Side-chain swaps in a minibinder against a Clostridium DUF5659 protein

The target is a DUF5659 domain-containing protein from Clostridium, possibly a single domain of it.

Target sequence: MKNTSKYYIIKNKDIATTIEVLTGQHPFMYPNKFEEGSFVYSFVNDEKFREIYDLVMDLLHKNANKK

Its binding site is mostly helical, a patch of leucines, valines, isoleucines and threonines with a few charged residues nearby. The binder has 94 residues and meets this patch mainly through its first and fourth helices.

Starting binder sequence: SEEEDRRAELIARLARRLIAKFRRLGRVSPEVLDELERALRAAEAGGDVSAAIERLRAFDRSQGRGSLMFRVVSLLVLYALELYRRRQRRRRAQ

Predicted structure:
């Protein structure tokens, strides 16, 4: 679960846009090799990014598991 | 606690940043964004946070599988409102 890479790849554009707004990072875009016309979004994997990403994903995860 | 109050302010700031950006992008209904912002402002002013939470939960149910951007911003606002409600309860108990 701990990601030690310098960069973190986000494939979902809506998530990437959210993380960009909340962190202030402008991700680098690469063409998606497996899906023409789409992109992947590379963020610097610093502590602020990880905190924001974990917050967002935890909120989404909790909502999906509500019973 | 002082830490929870700082978190409430941080989460509210993040939510307002998302609201402002999503409004500029046109990716979330302006009516929804207005409701979210109204809820945050009411909570900051000491208003009825529980009513605001219930309205937003009803919005979430009515959207079904709403867009991911709507889900994220609404959940972040709900989290901020929950923290404000806890703060209100602590301050009223003093």
């Amino acid at each position: 679960m701990k990601n030690t890479s310098k960069y973190y790849i986000i494939k979902n554009k809506d998530i990437a846009t959210t993380i960009e707004v909340l962190t202030g990072q402008h991700p680098f875009m690469y063409p998606n090799k497996f899906e023409e016309g789409s992109f992947v979004y590379s963020f610097v994997n610093d502590e602020k990014f990880r905190e924001i990403y974990d917050l967002v994903m935890d909120l989404l995860h909790k909502n999906a598991n509500k019973k | 606690s002082e830490e929870e109050d700082r978190r409430a302010e941080l989460i509210a700031r993040l939510a307002r940043r998302l609201i402002a950006k999503f409004r500029r992008l046109g990716r979330v209904s302006p009516e929804v964004l207005d409701e979210l912002e109204r809820a945050l402002r009411a909570a900051e002013a000491g208003g009825d946070v529980s009513a605001a939470i219930e309205r937003l939960r009803a919005f979430d149910r009515s959207q079904g599988r709403g867009s991911l951007m709507f889900r994220v911003v609404s959940l972040l606002v709900l989290y901020a409102l929950e923290l404000y409600r806890r703060r209100q309860r602590r301050r009223r108990a003093q």

At the start, binder helix 1 lies against target Thr18, Val21 and Leu22, while helix 4 reaches from target Asp14 to the stretch between Leu55 and Asn63. All structures and changes in binding here are computed by a model, and none is measured. Each round makes its swaps in the template, meaning the best design so far, and they carry forward only if the variant becomes the new template.

Round 1. What does Ile11Tyr/Leu18Tyr do to the starting design? Prediction: The pair is predicted to be very harmful. In helix 1, Ile11 only grazes target Leu55, whereas Leu18 rests against target Thr18, Val21 and Leu22. With tyrosines in both places, the binder has no reliable modelled position on the target. Crowding by the larger rings is plausible, but this round cannot separate the two swaps.

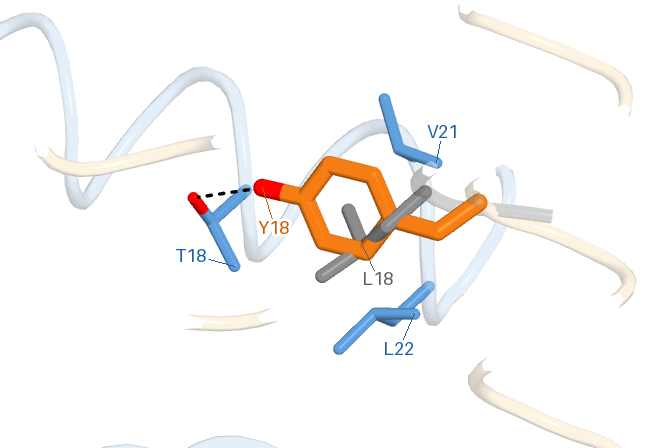
Leu18Tyr beside target Thr18, Val21 and Leu22, with the old side chain in gray, the new one in orange and target residues in blue. Here and below, any dashes link polar atoms that lie close in one sampled model; only those that persist from model to model count as bonds in the text.

Round 2. How does Leu18Tyr fare alone? Prediction: It too is predicted to be very harmful. The leucine's fit against target Thr18, Val21 and Leu22 again gives way to an uncertain placement of the binder, so this swap is enough to cause a large loss. A rigid ring with a polar tip probably does not fit the space that leucine fills.

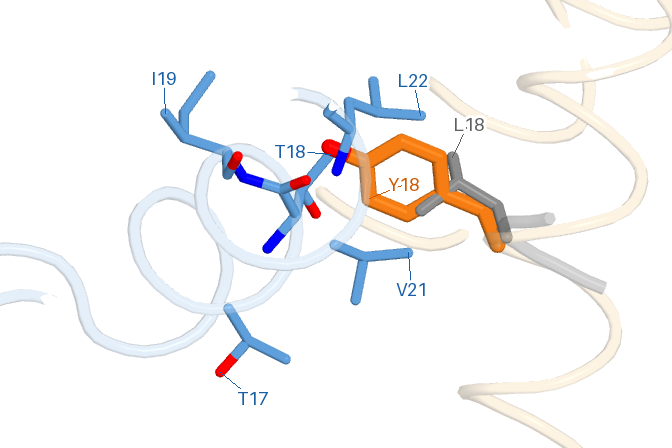
Leu18Tyr laid onto the template's pose, with target Thr17, Thr18, Ile19, Val21 and Leu22.

Round 3. What follows from Leu25Ser/Met69Arg? Prediction: A strongly harmful effect is predicted. Serine gives up the faint touch that Leu25, in helix 1, makes with target Thr17. In helix 4, Met69 lies against target Asp14 and Thr17, but the binder shifts and Arg69 meets target Leu55 instead. Binder Arg17 also loses its packing against target Val21. The rearrangement may account for the loss, though either swap could cause it.

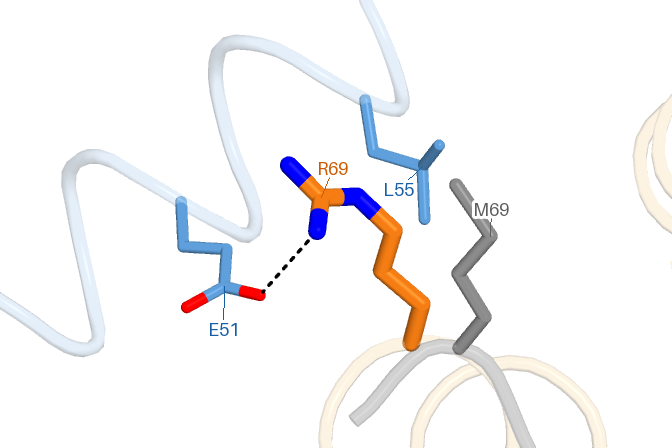
Met69Arg with target Glu51 and Leu55, the old binder laid onto the new pose.

Round 4. How does the binder respond to Leu25Ile/Val72Ile? Prediction: This pair is predicted to be helpful. Position 25 loses its light contact with target Thr17. In helix 4, Ile72 keeps the valine's contacts with target Val56 and Leu60 and also reaches Thr18, while binder Arg71 gains packing against target Asn63. Isoleucine's extra carbon may fill a gap between the target's helices, although neither swap is tested alone. The variant becomes the template.

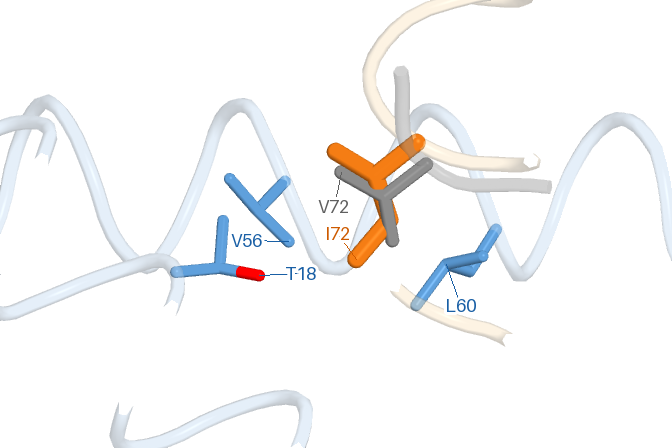
Val72Ile among target Thr18, Val56 and Leu60.

Round 5. What happens with Leu68Pro/Met69Leu? Prediction: These helix 4 swaps are predicted to be very harmful. Leu68 covers target Asp14, Ile15 and Leu60, of which proline retains only Asp14. Leu69 keeps the methionine's contact with target Thr17 and adds Asp14, but binder Arg71 stops packing against target Asn63. Proline is the likelier culprit, since it offers less surface and lacks the backbone hydrogen used in helical hydrogen bonds.

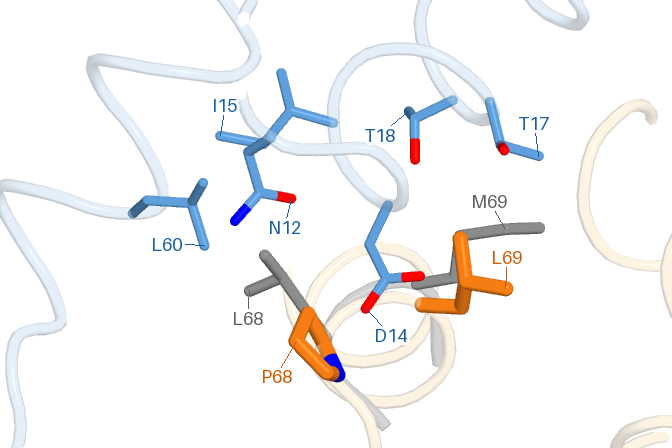
Leu68Pro/Met69Leu near target Asp14, Ile15, Thr17 and Leu60.

Round 6. What is the effect of Ile25Gln/Arg71Ile? Prediction: The change is predicted to be harmful. Neither residue at position 25 holds a steady contact with the target. Arg71, in helix 4, hydrogen-bonds to the backbone of target Asn63 and lies along Asn63 and Lys67, whereas isoleucine merely brushes target Leu60 and Asn63. Arginine's reach and hydrogen bonding seem to outweigh the cost of sitting near a positive lysine.

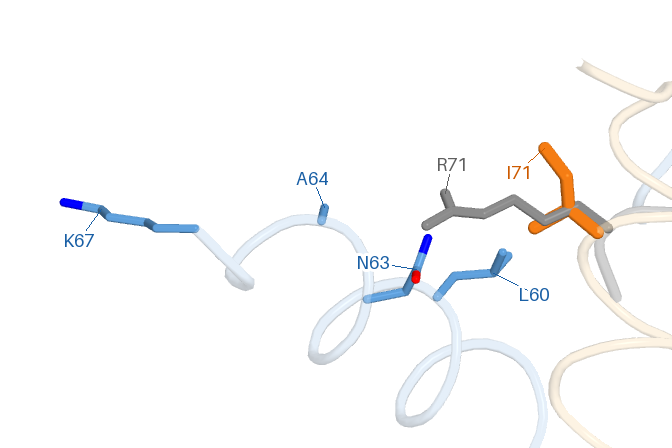
Arg71Ile with target Leu60, Asn63, Ala64 and Lys67.

Round 7. Where does Met69Tyr/Ile72Trp lead? Prediction: Together the swaps are predicted to be severely harmful. In the template, Met69 touches target Thr17 and Ile72 sits among target Thr18, Val56 and Leu60. The variant yields no dependable arrangement of the complex. A space that accepts valine and isoleucine may be too small for tryptophan, though the tyrosine could contribute.

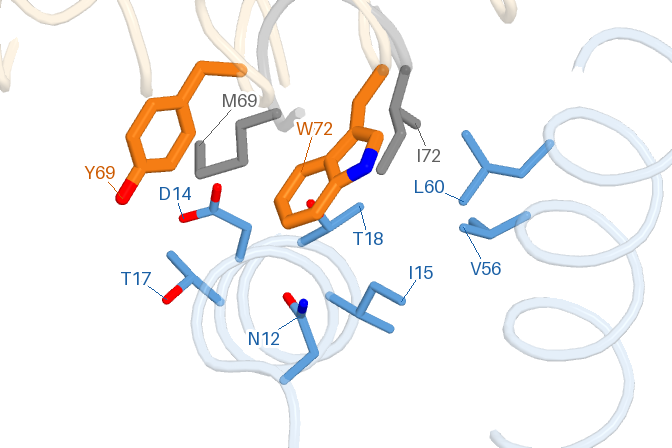
Met69Tyr/Ile72Trp laid onto the template's pose, near target Asp14, Thr17, Thr18, Val56 and Leu60.

Round 8. What comes of Leu18Val/Leu75Thr? Prediction: The result is predicted to be very harmful. Val18 keeps target Leu22 but no longer reaches Thr18 or Val21. In helix 4, Thr75 retains target Leu59 and Asn63 and hydrogen-bonds to the latter, yet loses the leucine's contact with target Leu60. Binder Lys21 and Ile72 gain contacts, while Ile11, Arg17 and Leu68 lose some. The gains apparently cannot make up for shortening two nonpolar side chains.

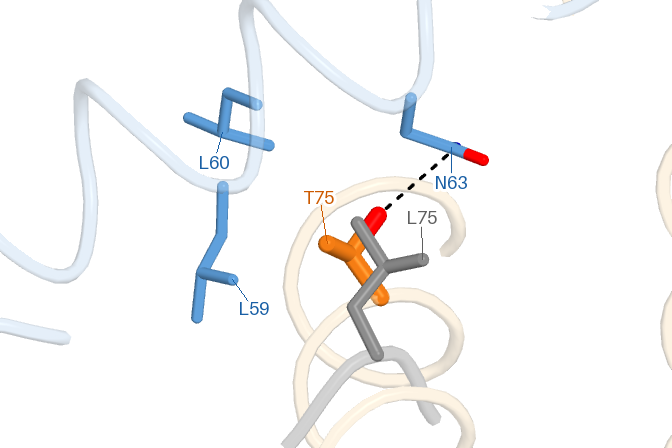
Leu75Thr beside target Leu59, Leu60 and Asn63.

Round 9. How does Asp60Ser/Met69Arg compare with the template? Prediction: It is predicted to be harmless, with about the same standing. Serine drops the slight contact between Asp60, in helix 3, and target Asn63. Arg69 trades target Thr17 for a salt bridge with the negative Asp14, unlike the arginine of round 3. Packing lost elsewhere, including binder Leu18 against target Leu22 and binder Leu76 against target Leu55, may cancel that gain. The template stays as it is.

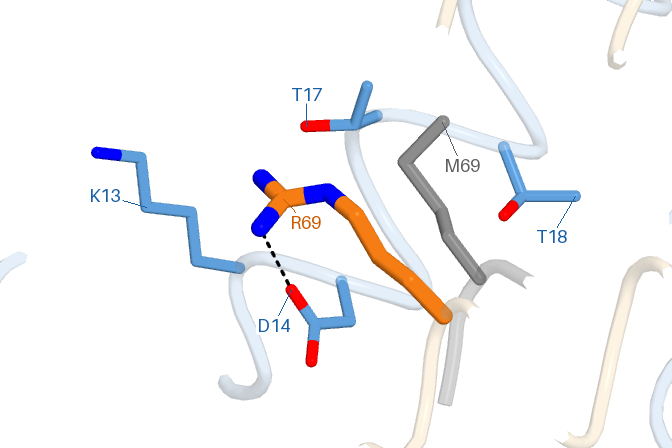
Met69Arg with target Lys13, Asp14, Thr17 and Thr18.

Round 10. What does Arg7Ser/Leu18Phe do? Prediction: These helix 1 swaps are predicted to be very harmful. Arg7 only skims target Leu55, while Leu18 is seated against target Thr18, Val21 and Leu22, and the variant cannot be placed with confidence. Phenylalanine lacks tyrosine's hydroxyl, which suggests that the ring itself is the trouble at position 18, though a role for Ser7 is not excluded.

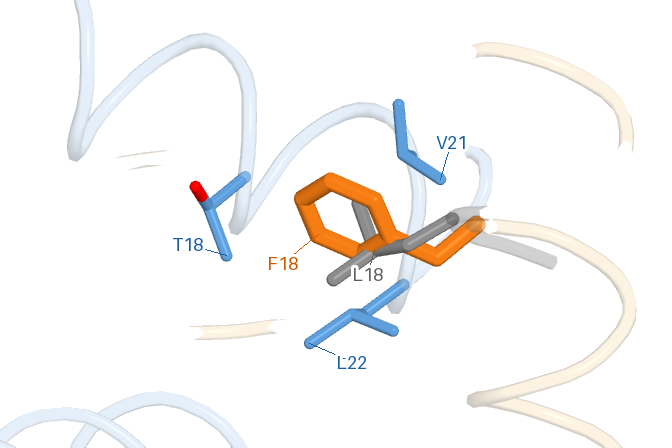
Leu18Phe beside target Thr18, Val21 and Leu22.

Round 11. What about Leu18Trp? Prediction: On its own, this swap is predicted to be severely harmful. Leucine's contacts with target Thr18, Val21 and Leu22 are replaced by no trustworthy interface. Tryptophan has plenty of nonpolar surface, so shape appears to matter here as well as hydrophobicity.

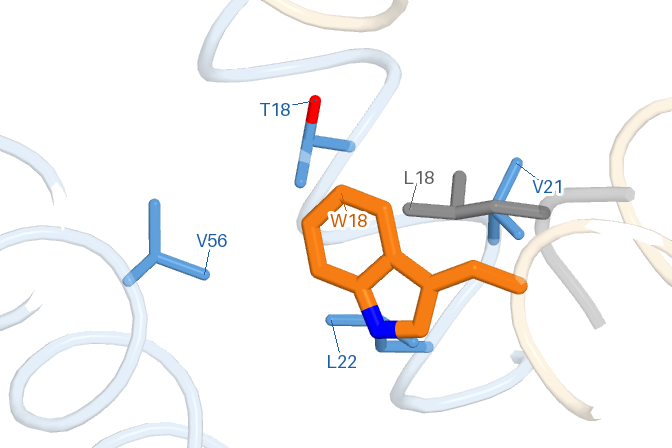
Leu18Trp with target Thr18, Val21, Leu22 and Val56.

Round 12. How does Asp60Leu fare? Prediction: The swap is predicted to be helpful. Binder Asp60 lightly touches target Asn63, and the leucine has no lasting target contact. Elsewhere, binder Arg17 gains a hydrogen bond to the backbone of target Val21, and binder Arg71 loses packing against target Asn63. The contacts at the swapped position do not explain the result. Leucine favors helices more than aspartate or the serine of round 9, so it might steady helix 3. This variant is the new template.

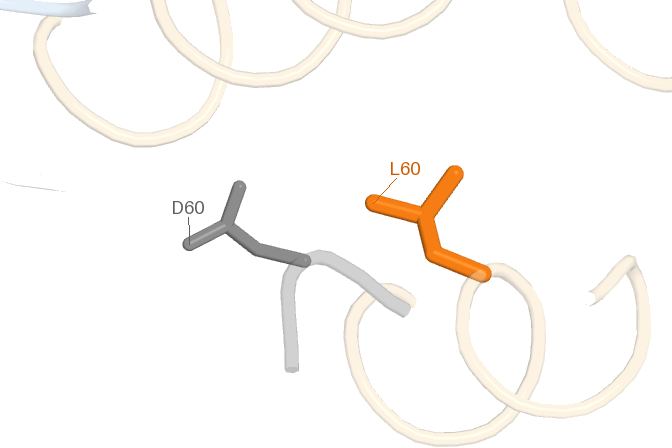
Asp60Leu, the old binder laid onto the new pose, with no target residue near enough to draw.

Round 13. What happens with Leu18Met/Leu76Phe? Prediction: The combination is predicted to be harmless, leaving things about level. Met18 holds target Leu22 but lets go of Thr18 and Val21, which binder Phe22 picks up. In helix 4, Phe76 adds target Val56 to the leucine's contacts with Leu55 and Leu59, while binder Tyr79 loses target Leu55. Flexible methionine may adapt where rings cannot, or Phe76 may offset a cost. Neither swap is carried forward.

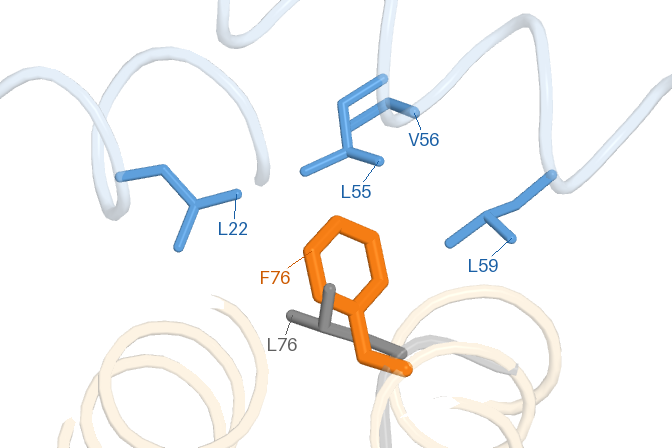
Leu76Phe among target Leu22, Leu55, Val56 and Leu59.

Round 14. What is the effect of Lys21Gly/Leu75Phe? Prediction: A helpful effect is predicted. In helix 1, glycine keeps only a trace of the lysine's contact with target Val21. Phe75 preserves packing against target Leu59, Leu60 and Asn63 and extends to Lys66. Binder Phe22 gains target Thr18 and binder Arg61 makes a backbone hydrogen bond to target Lys67, although binder Arg17 and Met69 lose some packing. The broader ring plausibly drives the gain, but the swaps are not tested separately. Both enter the template.

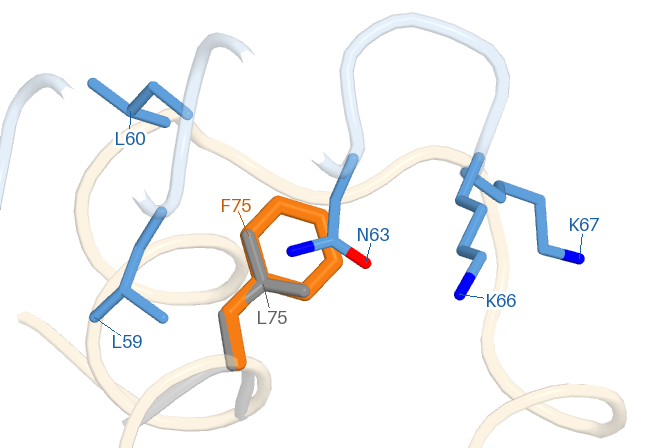
Leu75Phe with target Leu59, Leu60, Asn63, Lys66 and Lys67.

Round 15. Where does Leu14Gly/Gly21Gln lead? Prediction: This pair is predicted to be very harmful. Gln21 restores packing against target Val21, but Gly14 hardly reaches target Leu22, on which Leu14 rests. Binder Arg17 and Leu18 also lose their packing there, though Leu76 gains some, and binder Ile11 leaves target Leu55. Removing the leucine probably opens a gap and loosens helix 1, since glycine supports helices poorly.

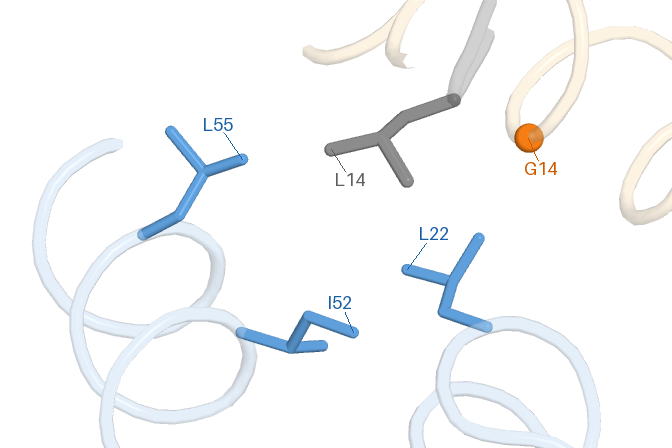
Leu14Gly near target Leu22, Ile52 and Leu55.

Round 16. How does the binder respond to Leu18His? Prediction: Histidine is predicted to be strongly harmful. Without the leucine against target Thr18, Val21 and Leu22, the model finds no convincing way to seat the binder. Histidine is smaller than the other rings tried here, but it is flat and polar, which likely suits this largely nonpolar patch badly.

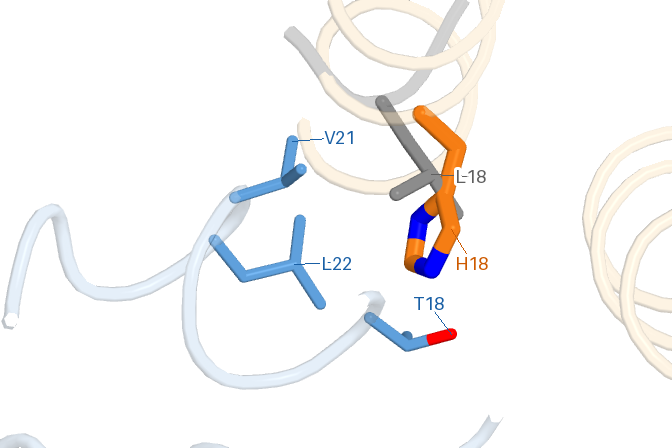
Leu18His beside target Thr18, Val21 and Leu22.

Round 17. What comes of Arg17Phe/Met69Asn? Prediction: The two are predicted to be very harmful together. Arg17, in helix 1, lies against target Leu22 and hydrogen-bonds to the backbone of Val21 and Leu22, while binder Met69 touches target Asp14. The variant's position is too uncertain to assign contacts. Phenylalanine's side chain cannot donate those hydrogen bonds, a likely cause, though Asn69 may share the blame.

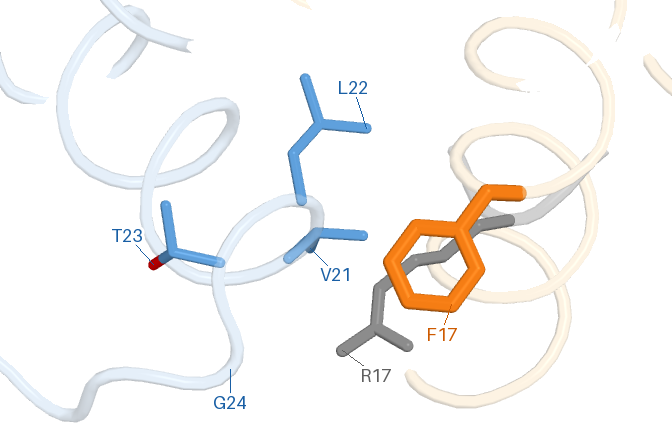
Arg17Phe with target Val21, Leu22, Thr23 and Gly24.

Round 18. What does Arg7Gly/Ile11Val do? Prediction: These swaps are predicted to be harmless, making little difference. Arg7 grazes target Leu55 and Ile11 packs against it, whereas neither replacement keeps a steady contact. This early part of helix 1 therefore seems to contribute little to the interface. The template is unchanged.

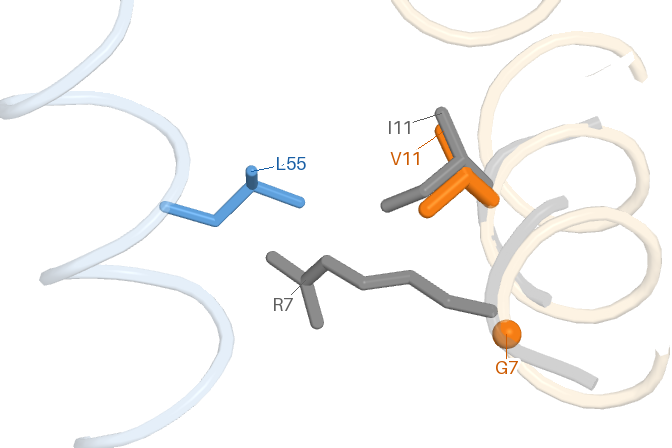
Arg7Gly/Ile11Val near target Leu55.

Round 19. What follows from Arg71Ile/Leu76Tyr? Prediction: A severely harmful effect is predicted. In this template, Arg71 hydrogen-bonds to the backbone of target Lys66 and Lys67 and lies along Lys67, while binder Leu76 rests on target Leu59. No reliable complex emerges for the variant. Isoleucine cannot make those bonds, as in round 6, and tyrosine may push a hydroxyl into nonpolar surroundings that accept phenylalanine in round 13. Their separate costs are unknown.

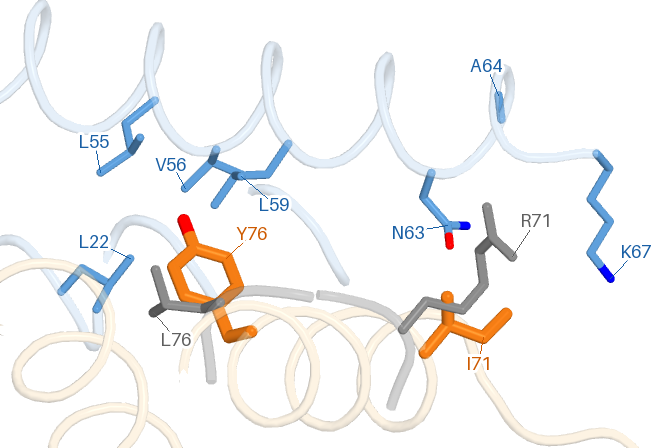
Arg71Ile/Leu76Tyr with target Leu22, Leu55, Val56, Leu59, Asn63 and Lys67.

The best design overall is the template from round 14, which carries Lys21Gly/Leu25Ile/Asp60Leu/Val72Ile/Leu75Phe. It is predicted to be far better than the start, and its interface is modelled with confidence.

Final binder sequence: SEEEDRRAELIARLARRLIAGFRRIGRVSPEVLDELERALRAAEAGGDVSAAIERLRAFLRSQGRGSLMFRIVSFLVLYALELYRRRQRRRRAQ

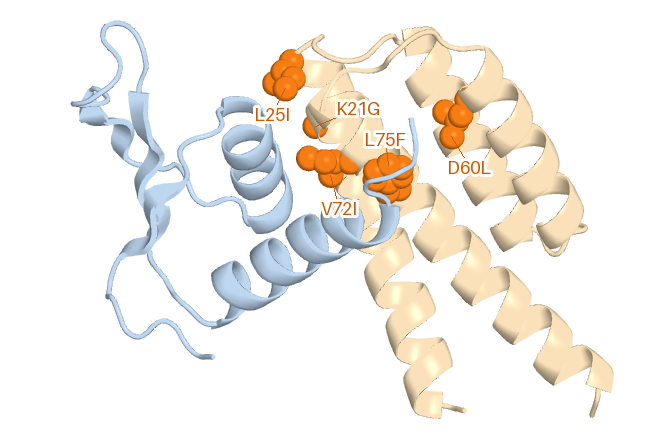
The whole final complex, with the target in pale blue, the binder in pale orange and the side chains that differ from the start as orange spheres.

What does this target want from a binder? The predictions favor two helices bearing closely fitted nonpolar side chains. On helix 1, Leu14, Leu18 and Phe22 together cover target Thr18, Val21 and Leu22. Position 18 appears to need leucine or something similar, with methionine tolerated alongside Phe76. On helix 4, the favored set is leucine at 68, isoleucine at 72 to bridge target Thr18, Val56 and Leu60, and phenylalanine at 75, with binder Leu76 and Tyr79 covering target Leu59.

Around this core, the predictions favor arginines at binder positions 17 and 71, which hydrogen-bond to the target's backbone, and the best design retains a salt bridge from Arg27 to target Asp14. Leucine is preferred to aspartate at binder position 60 despite making no steady contact, and positions 7 and 11 accept smaller residues.

The clearest thing to avoid is an aromatic ring at binder position 18. On the evidence of paired swaps, the predictions also argue against glycine at 14, proline at 68, tryptophan at 72, tyrosine at 76, shorter side chains at 18 and 75, and nonpolar replacements for Arg17 or Arg71.